# Mutating an antibody Fv against a bacterial core-binding (CB) domain-containing protein

Target sequence: MKRFESFLAPLMEEFLTYRESQGYVLKNYKAKLQRFDDYLVENGKDSGLLDSAFFLEMRTNLKMEPVSVNITLSAVRNFFQFLVRRGYYQSNPFEMFHQ

Starting Fv, with heavy chain (HC) and light chain (LC) each numbered sequentially: VH: EVQLQQSGAELVKPGASVKLSCKASGYDFTKSIMYWVKQRPGQGPEWIGEINPSNDKTKFNEKFKSKATLTVDKSSSTAYIQLSSLTSEDSAVYYCSSPDLNNNFPSIFAYWGQGTTLTVSS VL: DVVMTQTPKFLLVSAGDRVTITCKASQSVFAKLAWYQQKPGQSPKLLIYYVNIRHTGVPDRFTGSGYGTDFTFTISAVQAEDLAVYFCQQQDSDPFTFGGGTKLEIK

The predicted pose of the binder on its target:
């Protein structure tokens, strides 16, 4: 299994550990987060601001089917909601997106 | 840019009290916690406590609760620490510190004052 | 109180060496762990928080890793300006506690 390698890797592992402890099946979530982790590494993101503008740009730059993009963004949204609840992040960057 | 400017060095006698200041600029003083830290020579820092300038609410490391009093003056964007019943154990450098809230991953001890050296000598 | 045990207490290295400092917490602090640099006569400077997030302007030779109780700080190729004392700090529970420090000297 490929490991998370971005600056968010410890937080992604904490999130997946939490979901597993609550009885969730991890395989699809891990795959979606892995795509996000790969994007961060490929674009040289090793710190800095991850705001709504960043995620709008990421949505455009993901080279996959629109349904797959939406599923990936949904997993990332849930991850950031978890980071807000645990006090790592100020506010969910997806709160300002229109559906 | 965020700046924390602390008052100058103090030389005081045992049993006295002293009040040290930390003037903040470059951010909204009422929007973030001010932290206070003590560091003796050759030792790691110790968190003394914190004050929320918006409501004057404080939290303390229990070790310092009877030693330190934290206050703010919102009109001058200045935080204060008063240290009472001074002994040689209070000789240290005292720092103020504030978080970086301009990042979506907020850090809590991001900006530090230059420190104030307190010497308690008979 | 969460006790932060930092090792080693002292390192003497050559420029270009890789430096590794470890920090062990007496209970899990999750990912709420920071690293600071304090140069002689200066205040602490935040380098890394949440285990491996670099603060703005920190060079990429400074990295962190770990989770829970065991944490590692690495300087990949030490430079002369890295002469300092380095501290870890847990930010999970009050009181926020620091390690005892690691003094890094360059021969």
């Amino acid at each position: 299994m490929k490991r998370f390698e971005s600056f968010l890797a410890p937080l992604m592992e904490e999130f997946l550990t939490y979901r597993e402890s609550q009885g969730y099946v991890l395989k699809n979530y891990k795959a979606k987060l892995q795509r996000f982790d790969d994007y961060l590494v490929e674009n040289g993101k090793d710190s800095g601001l991850l705001d709504s503008a960043f995620f709008l740009e990421m949505r455009t730059n993901l080279k996959m089917e629109p349904v797959s993009v939406n599923i990936t963004l949904s997993a990332v949204r849930n991850f950031f909601q978890f980071l807000v609840r645990r006090g790592y992040y100020q506010s969910n960057p997806f709160e300002m997106f229109h559906q | 840019e965020v700046q924390l400017q602390q008052s100058g060095a103090e030389l005081v006698k045992p049993g006295a009290s002293v009040k040290l200041s930390c003037k903040a600029s470059g951010y909204d003083f009422t929007k973030s916690i001010m932290y206070w830290v003590k560091q003796r020579p050759g030792q790691g820092p110790e968190w003394i406590g914190e004050i929320n300038p918006s409501n004057d609410k404080t939290k303390f490391n229990e070790k310092f609760k009877s030693k330190a009093t934290l206050t703010v003056d919102k009109s001058s964007s200045t935080a204060y620490i008063q240290l009472s019943s001074l002994t040689s154990e209070d000789s240290a450098v005292y720092y103020c510190s504030s978080p970086d809230l301009n990042n979506n991953f907020p850090s809590i001890f991001a900006y530090w004052g230059q420190g104030t050296t307190l010497t308690v000598s008979s | 109180d969460v006790v932060m045990t930092q090792t080693p207490k002292f390192l003497l290295v050559s420029a270009g060496d890789r430096v590794t400092i470890t920090c062990k917490a007496s209970q899990s602090v999750f990912a709420k762990l920071a690293w600071y640099q304090q140069k002689p006569g200066q205040s602490p400077k935040l380098l890394i928080y949440y285990v491996n997030i670099r603060h703005t302007g920190v060079p990429d030779r400074f990295t962190g890793s770990g989770y829970g109780t065991d944490f590692t700080f690495t300087i990949s190729a030490v430079q002369a300006e890295d002469l300092a004392v380095y501290f870890c700090q847990q930010q999970d529970s009050d009181p926020f506690t620091f390690g005892g420090g690691t003094k890094l000297e360059i021969k």

All structures and binding effects here are computed predictions, not measurements.

## Round 1: HC Phe105Ser + LC Tyr50Lys

Problem: What happens when two aromatic side chains become polar?

Solution: The variant ranks far lower than the starting design, with no reliable pose. HC Phe105 originally rests against target Phe7, Leu8, Leu50, Leu83 and Tyr89, a hydrophobic patch that serine probably cannot cover. LC Tyr50 lies against target Tyr88 and hydrogen-bonds to the Gly87 backbone, so either loss could matter.

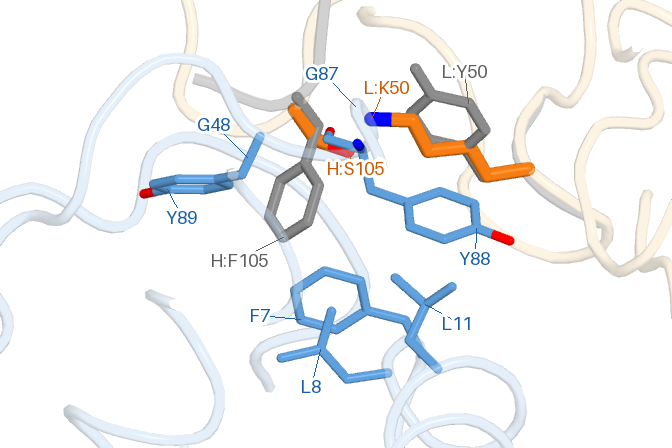
HC Phe105Ser + LC Tyr50Lys overlaid on the earlier pose near target Phe7 and Tyr88, with old side chains gray, new ones orange and target residues blue. Each close-up shows one of several predicted models, with close polar atoms joined by dashes; some don't hold up in repeat predictions, and the text doesn't count them.

## Round 2: HC Leu101Met + Asn103Val + Asn104Leu, LC Ile53Phe

Problem: How does a more hydrophobic interface fare?

Solution: Computed binding drops sharply, and the pose becomes uncertain. In the starting design, HC residues 101, 103 and 104 use their backbones to bond with target Gln90, while LC Ile53 touches target Phe7. The HC Asn104 side chain also hydrogen-bonds to target Leu50 and Tyr89, which leucine cannot do.

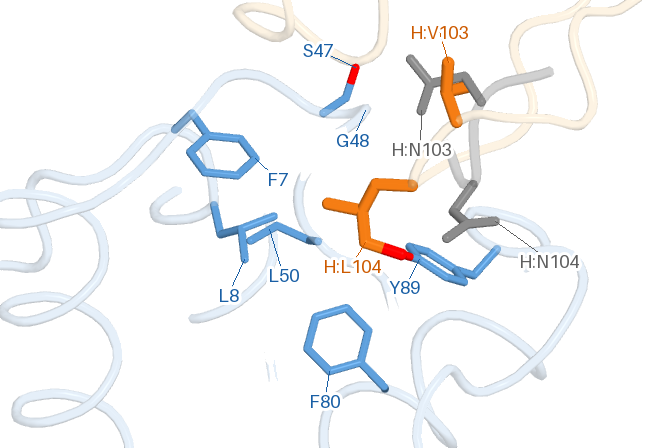
HC Asn104Leu + Asn103Val near target Gly48, Leu50 and Tyr89.

## Round 3: LC Phe30Tyr + Ile53Val

Problem: What do an added hydroxyl and a shorter side chain do?

Solution: The variant ranks higher and becomes the running best. LC Tyr30 still meets target Glu14, and LC Val53 still meets target Phe7. Elsewhere, HC Asn104 trades its hydrogen bonds to target Leu50 and Tyr89 for bonds to Gln90 and Ser91, while HC Phe105 leaves target Leu8. Tyrosine may suit an acidic neighbor, but neither mutation is isolated.

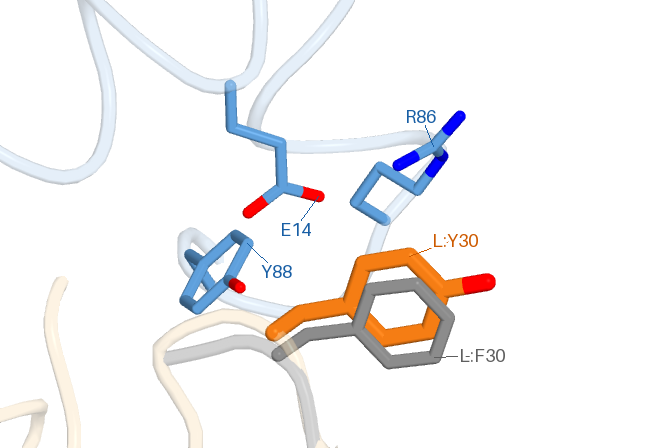
LC Phe30Tyr near target Glu14, Arg86 and Tyr88.

## Round 4: LC Lys32Ile + Tyr50Gln

Problem: Can two neighbors of target Tyr88 be exchanged?

Solution: The predicted effect is strongly negative, leaving no dependable pose. Both original residues press against target Tyr88, and LC Lys32 also hydrogen-bonds to the target Arg86 backbone. Isoleucine lacks that donor and glutamine lacks a ring, either of which could explain the drop.

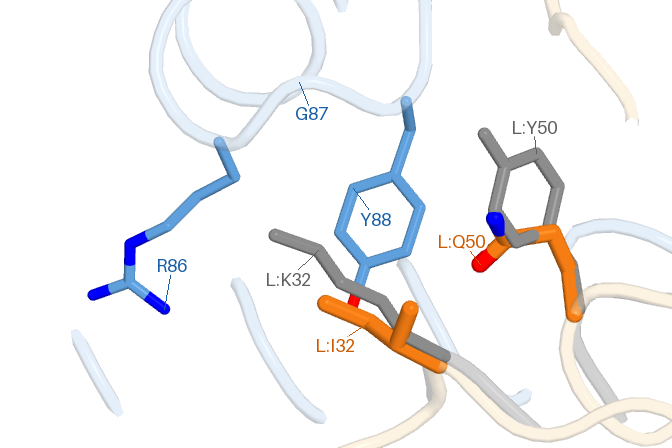
LC Lys32Ile + Tyr50Gln overlaid on the earlier pose near target Arg86, Gly87 and Tyr88.

## Round 5: HC Asn104Tyr + Pro106Val, LC Tyr30Ile + Asn52Leu

Problem: What follows from changing both chains at once?

Solution: This variant ranks far lower, and its placement is unresolved. In the running best, HC Asn104 bonds with target Gln90 and Ser91, and HC Pro106 touches Gln90. LC Tyr30 meets target Glu14, and LC Asn52 meets target Phe7 and Pro10. Tyrosine may fit asparagine's polar site poorly, though any of the mutations could contribute.

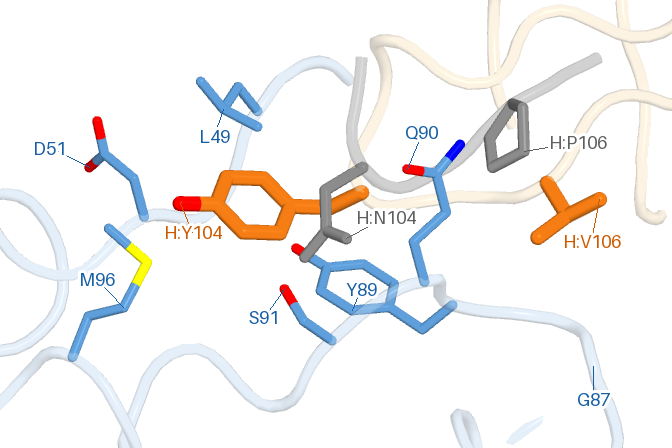
HC Asn104Tyr + Pro106Val near target Tyr89, Gln90 and Ser91.

## Round 6: HC Asn104Leu + LC Tyr30Arg

Problem: How does leucine fare when paired with a positive charge near target Glu14?

Solution: The pair is expected to reduce affinity greatly. Arginine could in principle pair with Glu14, but no trustworthy pose emerges to show it. Leucine again removes the amide of HC Asn104, a plausible shared cause with round 2.

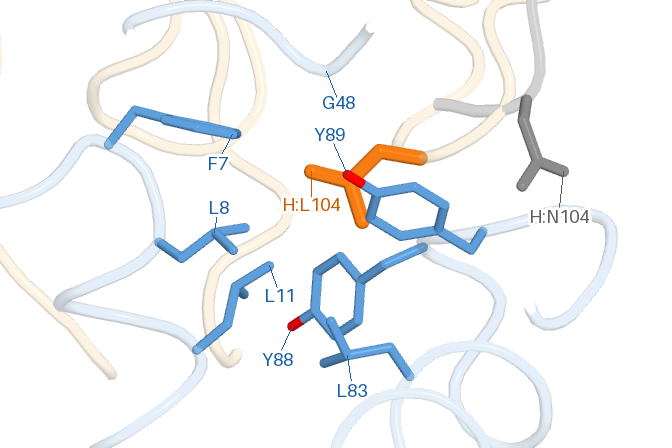
HC Asn104Leu overlaid on the earlier pose near target Gly48, Tyr88 and Tyr89.

## Round 7: HC Phe105Met + LC Val53Leu

Problem: Can a flexible hydrophobic side chain stand in for a ring?

Solution: Computed binding goes down. HC Met105 keeps target Tyr88 and Tyr89 but loses phenylalanine's contacts with Phe7, Leu11 and Gly48, and HC Asn104 no longer rests on target Ser91. LC Leu53 retains target Phe7, so poorer filling by methionine is the likelier cause.

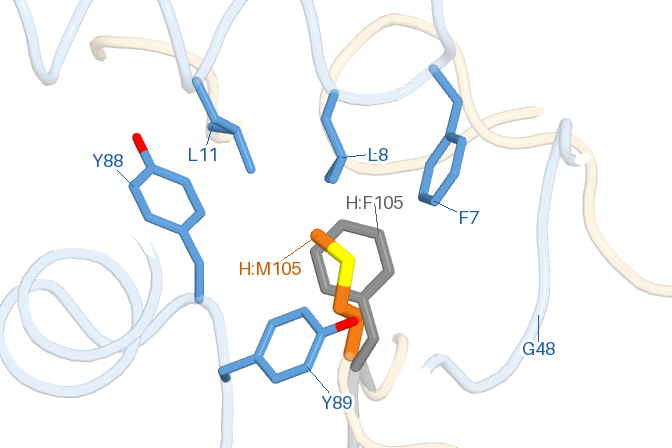
HC Phe105Met near target Phe7, Leu11 and Tyr89.

## Round 8: HC Pro106Lys + LC His55Phe

Problem: What comes of replacing an HC loop proline and an LC histidine?

Solution: The predicted effect is positive, giving a new running best. HC Pro106 touched only target Gln90, whereas lysine lies along Tyr88, Tyr89 and Gln90 and forms a backbone-to-backbone hydrogen bond with Tyr88. Proline's missing backbone NH may explain the difference. HC Phe105 regains target Leu8, although HC Asn104 loses the bonds gained in round 3. LC residue 55 makes no lasting target contact either way, so its share is unknown.

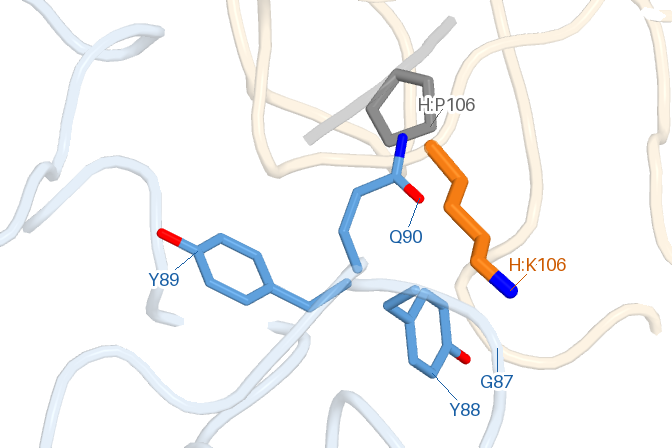
HC Pro106Lys beside target Tyr88, Tyr89 and Gln90.

## Round 9: HC Asn103Ser + Phe105Trp, LC Ala31Ile + Lys32Phe

Problem: How does the interface respond to mostly larger side chains?

Solution: The design ranks much lower and has no settled pose. HC Asn103 only grazes the target, but tryptophan may crowd the hydrophobic site of HC Phe105. LC Ala31 sits against target Tyr88, perhaps too closely for isoleucine, and LC Phe32 cannot supply lysine's bond to target Arg86.

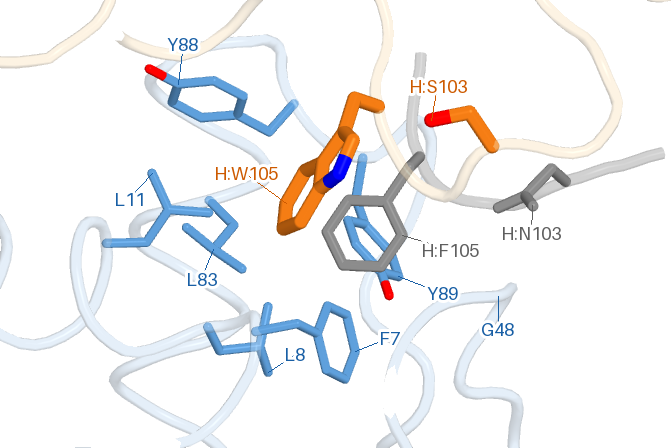
HC Phe105Trp + Asn103Ser near target Phe7, Leu8 and Tyr89.

## Round 10: HC Pro53Ala + LC Val53Ile

Problem: What happens when LC isoleucine returns alongside a heavy-chain CDR2 mutation?

Solution: The ranking is essentially unchanged, and the running best stays. LC Ile53 touches target Phe7 as valine does, while HC residue 53 has no steady target contact. HC Phe105 loses target Phe7 without an evident net cost.

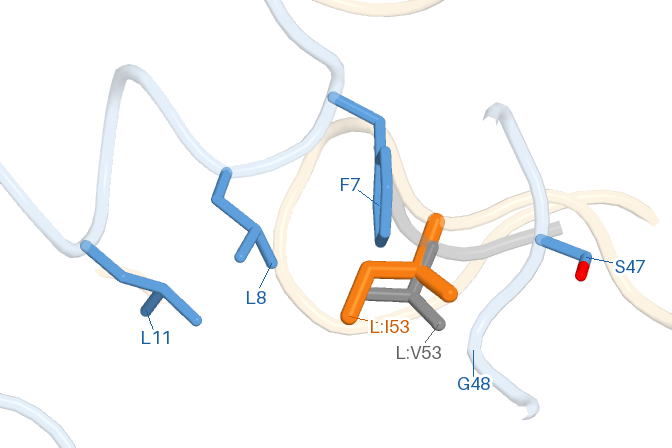
LC Val53Ile near target Phe7, Leu8 and Leu11.

## Round 11: HC Asn104Arg + Phe105Asn

Problem: Does the heavy-chain CDR3 accept arginine and asparagine here?

Solution: Computed binding falls steeply, with no credible pose. Arginine may be too long where HC Asn104 lies against target Tyr89. Asparagine, in turn, seems a poor match for target Phe7, Leu8 and Leu50, which HC Phe105 covers.

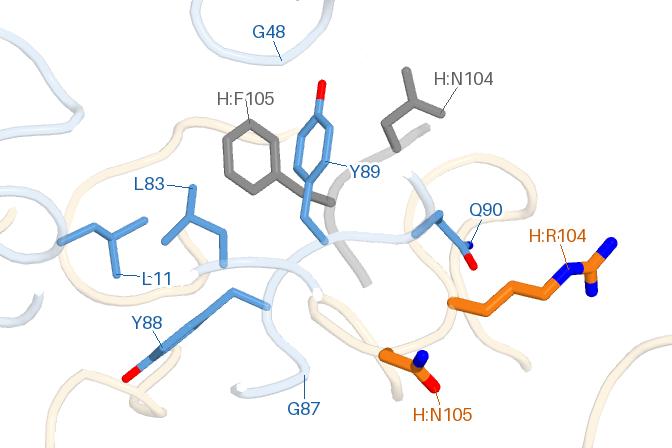
HC Phe105Asn + Asn104Arg overlaid on the earlier pose near target Tyr89 and Gln90.

## Round 12: HC Pro53Ala, LC Tyr50Phe + Val53Ile + Gln91Asp

Problem: What do two further LC mutations do to the round 10 pair?

Solution: The combination is expected to enhance affinity and becomes the running best. LC Phe50 keeps its ring against target Tyr88 while giving up the hydrogen bond to Gly87, which HC Lys106 now touches. LC Ile53 stays on target Phe7, and HC Phe105 again leaves it. Neither HC Ala53 nor LC Asp91 steadily contacts the target. Since round 10 is neutral, the gain probably involves Tyr50Phe, Gln91Asp or both.

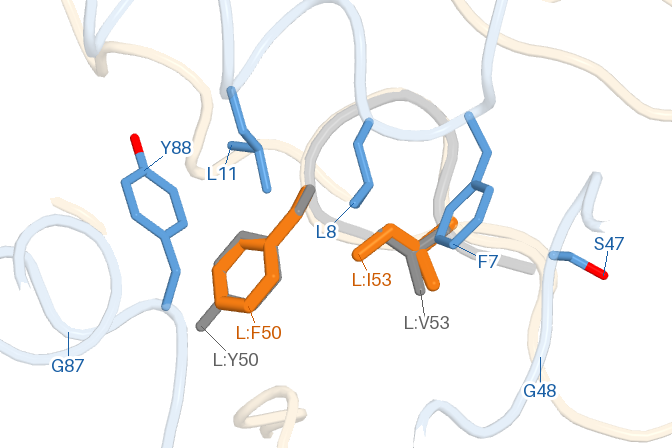
LC Val53Ile + Tyr50Phe near target Phe7, Gly87 and Tyr88.

## Round 13: HC Asn103Ser + Ile108Leu, LC Lys32Arg + Asn52Tyr

Problem: How does a set that includes a charge-preserving swap fare?

Solution: It ranks far lower, with an uncertain pose. HC Asn103, HC Ile108 and LC Asn52 have little or no target contact beforehand. Arginine may fail to reproduce the bond from LC Lys32 to target Arg86, or tyrosine may crowd target Phe7, but the contacts cannot decide.

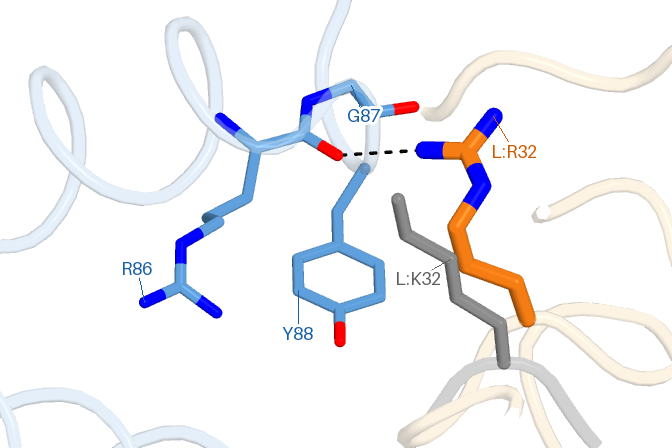
LC Lys32Arg near target Arg86, Gly87 and Tyr88.

## Round 14: HC Asn103Lys + Lys106Ile

Problem: What if the loop's lysine sits at position 103 instead?

Solution: The predicted effect is negative. HC Ile106 preserves lysine's contacts, HC Lys103 gains packing on target Gly48 and a backbone bond to Gln90, and HC Asn104 bonds to the target Leu50 backbone. However, the salt bridge between LC Arg54 and target Asp46 disappears, which may outweigh those gains.

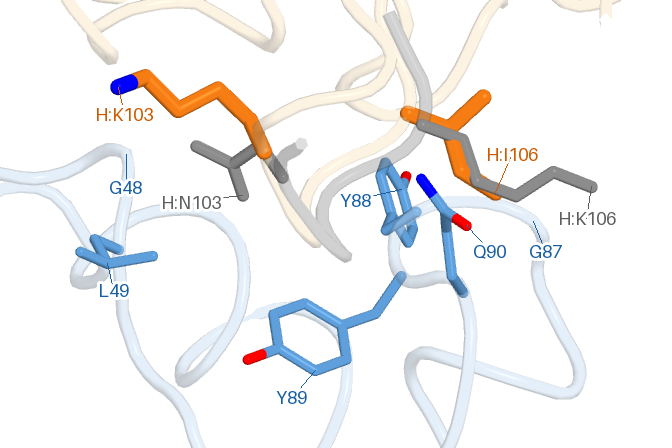
HC Lys106Ile + Asn103Lys near target Gly48, Tyr88 and Gln90.

## Round 15: HC Phe105Tyr + Lys106Glu

Problem: What do a ring hydroxyl and a charge reversal do?

Solution: A large drop in affinity is expected, and no reliable pose is found. The hydroxyl may be buried unfavorably near target Leu8 and Leu50. Glutamate may also be repelled by backbone carbonyls along target Gly87 to Gln90, where lysine lies.

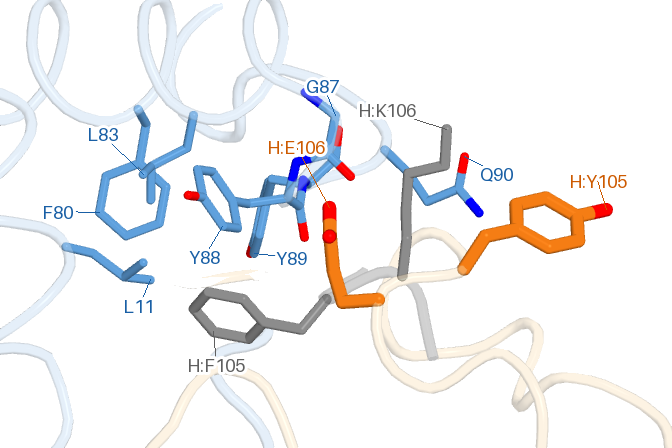
HC Phe105Tyr + Lys106Glu overlaid on the earlier pose near target Leu83, Tyr88 and Tyr89.

## Round 16: HC Asn103Gln + Phe105Asp, LC Val51Ala + Arg54Ser

Problem: How does a set of mostly smaller side chains perform?

Solution: Computed binding goes far down, leaving the pose undetermined. HC Asp105 brings charge to a hydrophobic site, LC Ala51 offers less surface to target Pro10, and LC Ser54 cannot form the salt bridge with target Asp46. Any of these could matter more than changing the loosely engaged HC Asn103.

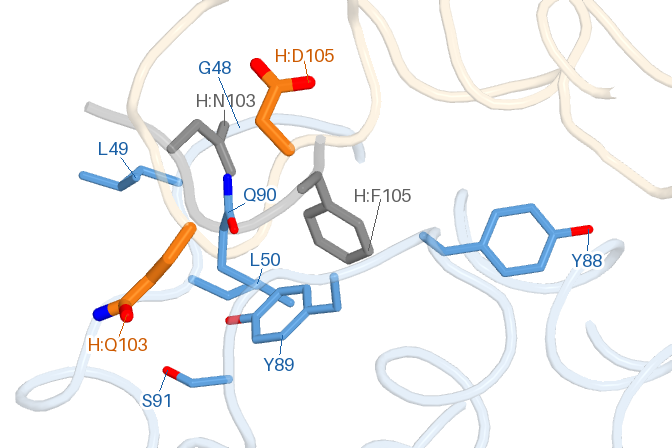
HC Phe105Asp + Asn103Gln near target Leu50, Tyr89 and Gln90.

## The resulting design

The overall best comes from round 12 and carries HC Pro53Ala + Pro106Lys and LC Phe30Tyr + Tyr50Phe + His55Phe + Gln91Asp, with LC Ile53 restored. It ranks far higher than the start, and its predicted interface is moderately confident.

Final sequence: VH: EVQLQQSGAELVKPGASVKLSCKASGYDFTKSIMYWVKQRPGQGPEWIGEINASNDKTKFNEKFKSKATLTVDKSSSTAYIQLSSLTSEDSAVYYCSSPDLNNNFKSIFAYWGQGTTLTVSS VL: DVVMTQTPKFLLVSAGDRVTITCKASQSVYAKLAWYQQKPGQSPKLLIYFVNIRFTGVPDRFTGSGYGTDFTFTISAVQAEDLAVYFCQQDDSDPFTFGGGTKLEIK

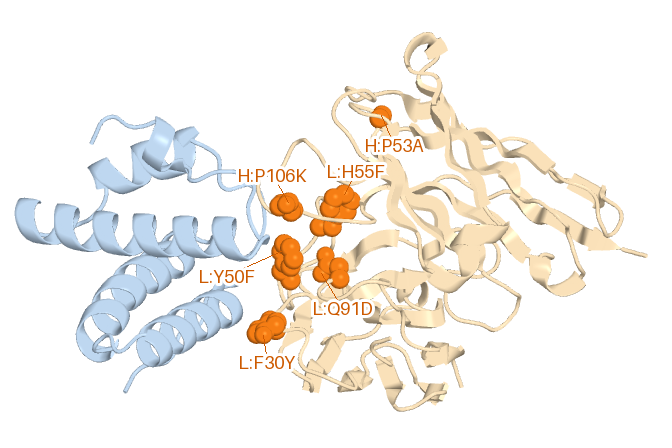
The whole final complex, with the target pale blue, the binder pale orange and side chains that differ from the start as orange spheres.

## What this target wants from a binder

The predictions favor phenylalanine at HC 105, against target Leu8, Leu50 and Tyr89, and asparagine at HC 104, beside target Tyr89 and Gln90. At HC 106 they favor lysine, whose backbone can pair with target Tyr88. That tyrosine also anchors the light chain, which surrounds it with a small Ala31, a hydrogen-bonding Lys32 and an aromatic ring at position 50.

Further out, the favored design places LC Val51 on target Pro10, isoleucine or valine at LC 53 on target Phe7, and LC Tyr30 and Tyr67 on target Glu14. LC Arg54 supplies a positive charge for target Asp46, while nearby LC Asp60 remains an untested source of repulsion.

The predictions argue against replacing HC Asn104, HC Phe105 or LC Lys32, removing the ring at LC 50, or losing the salt bridge. These changes all come with other mutations, so their individual costs remain inferences.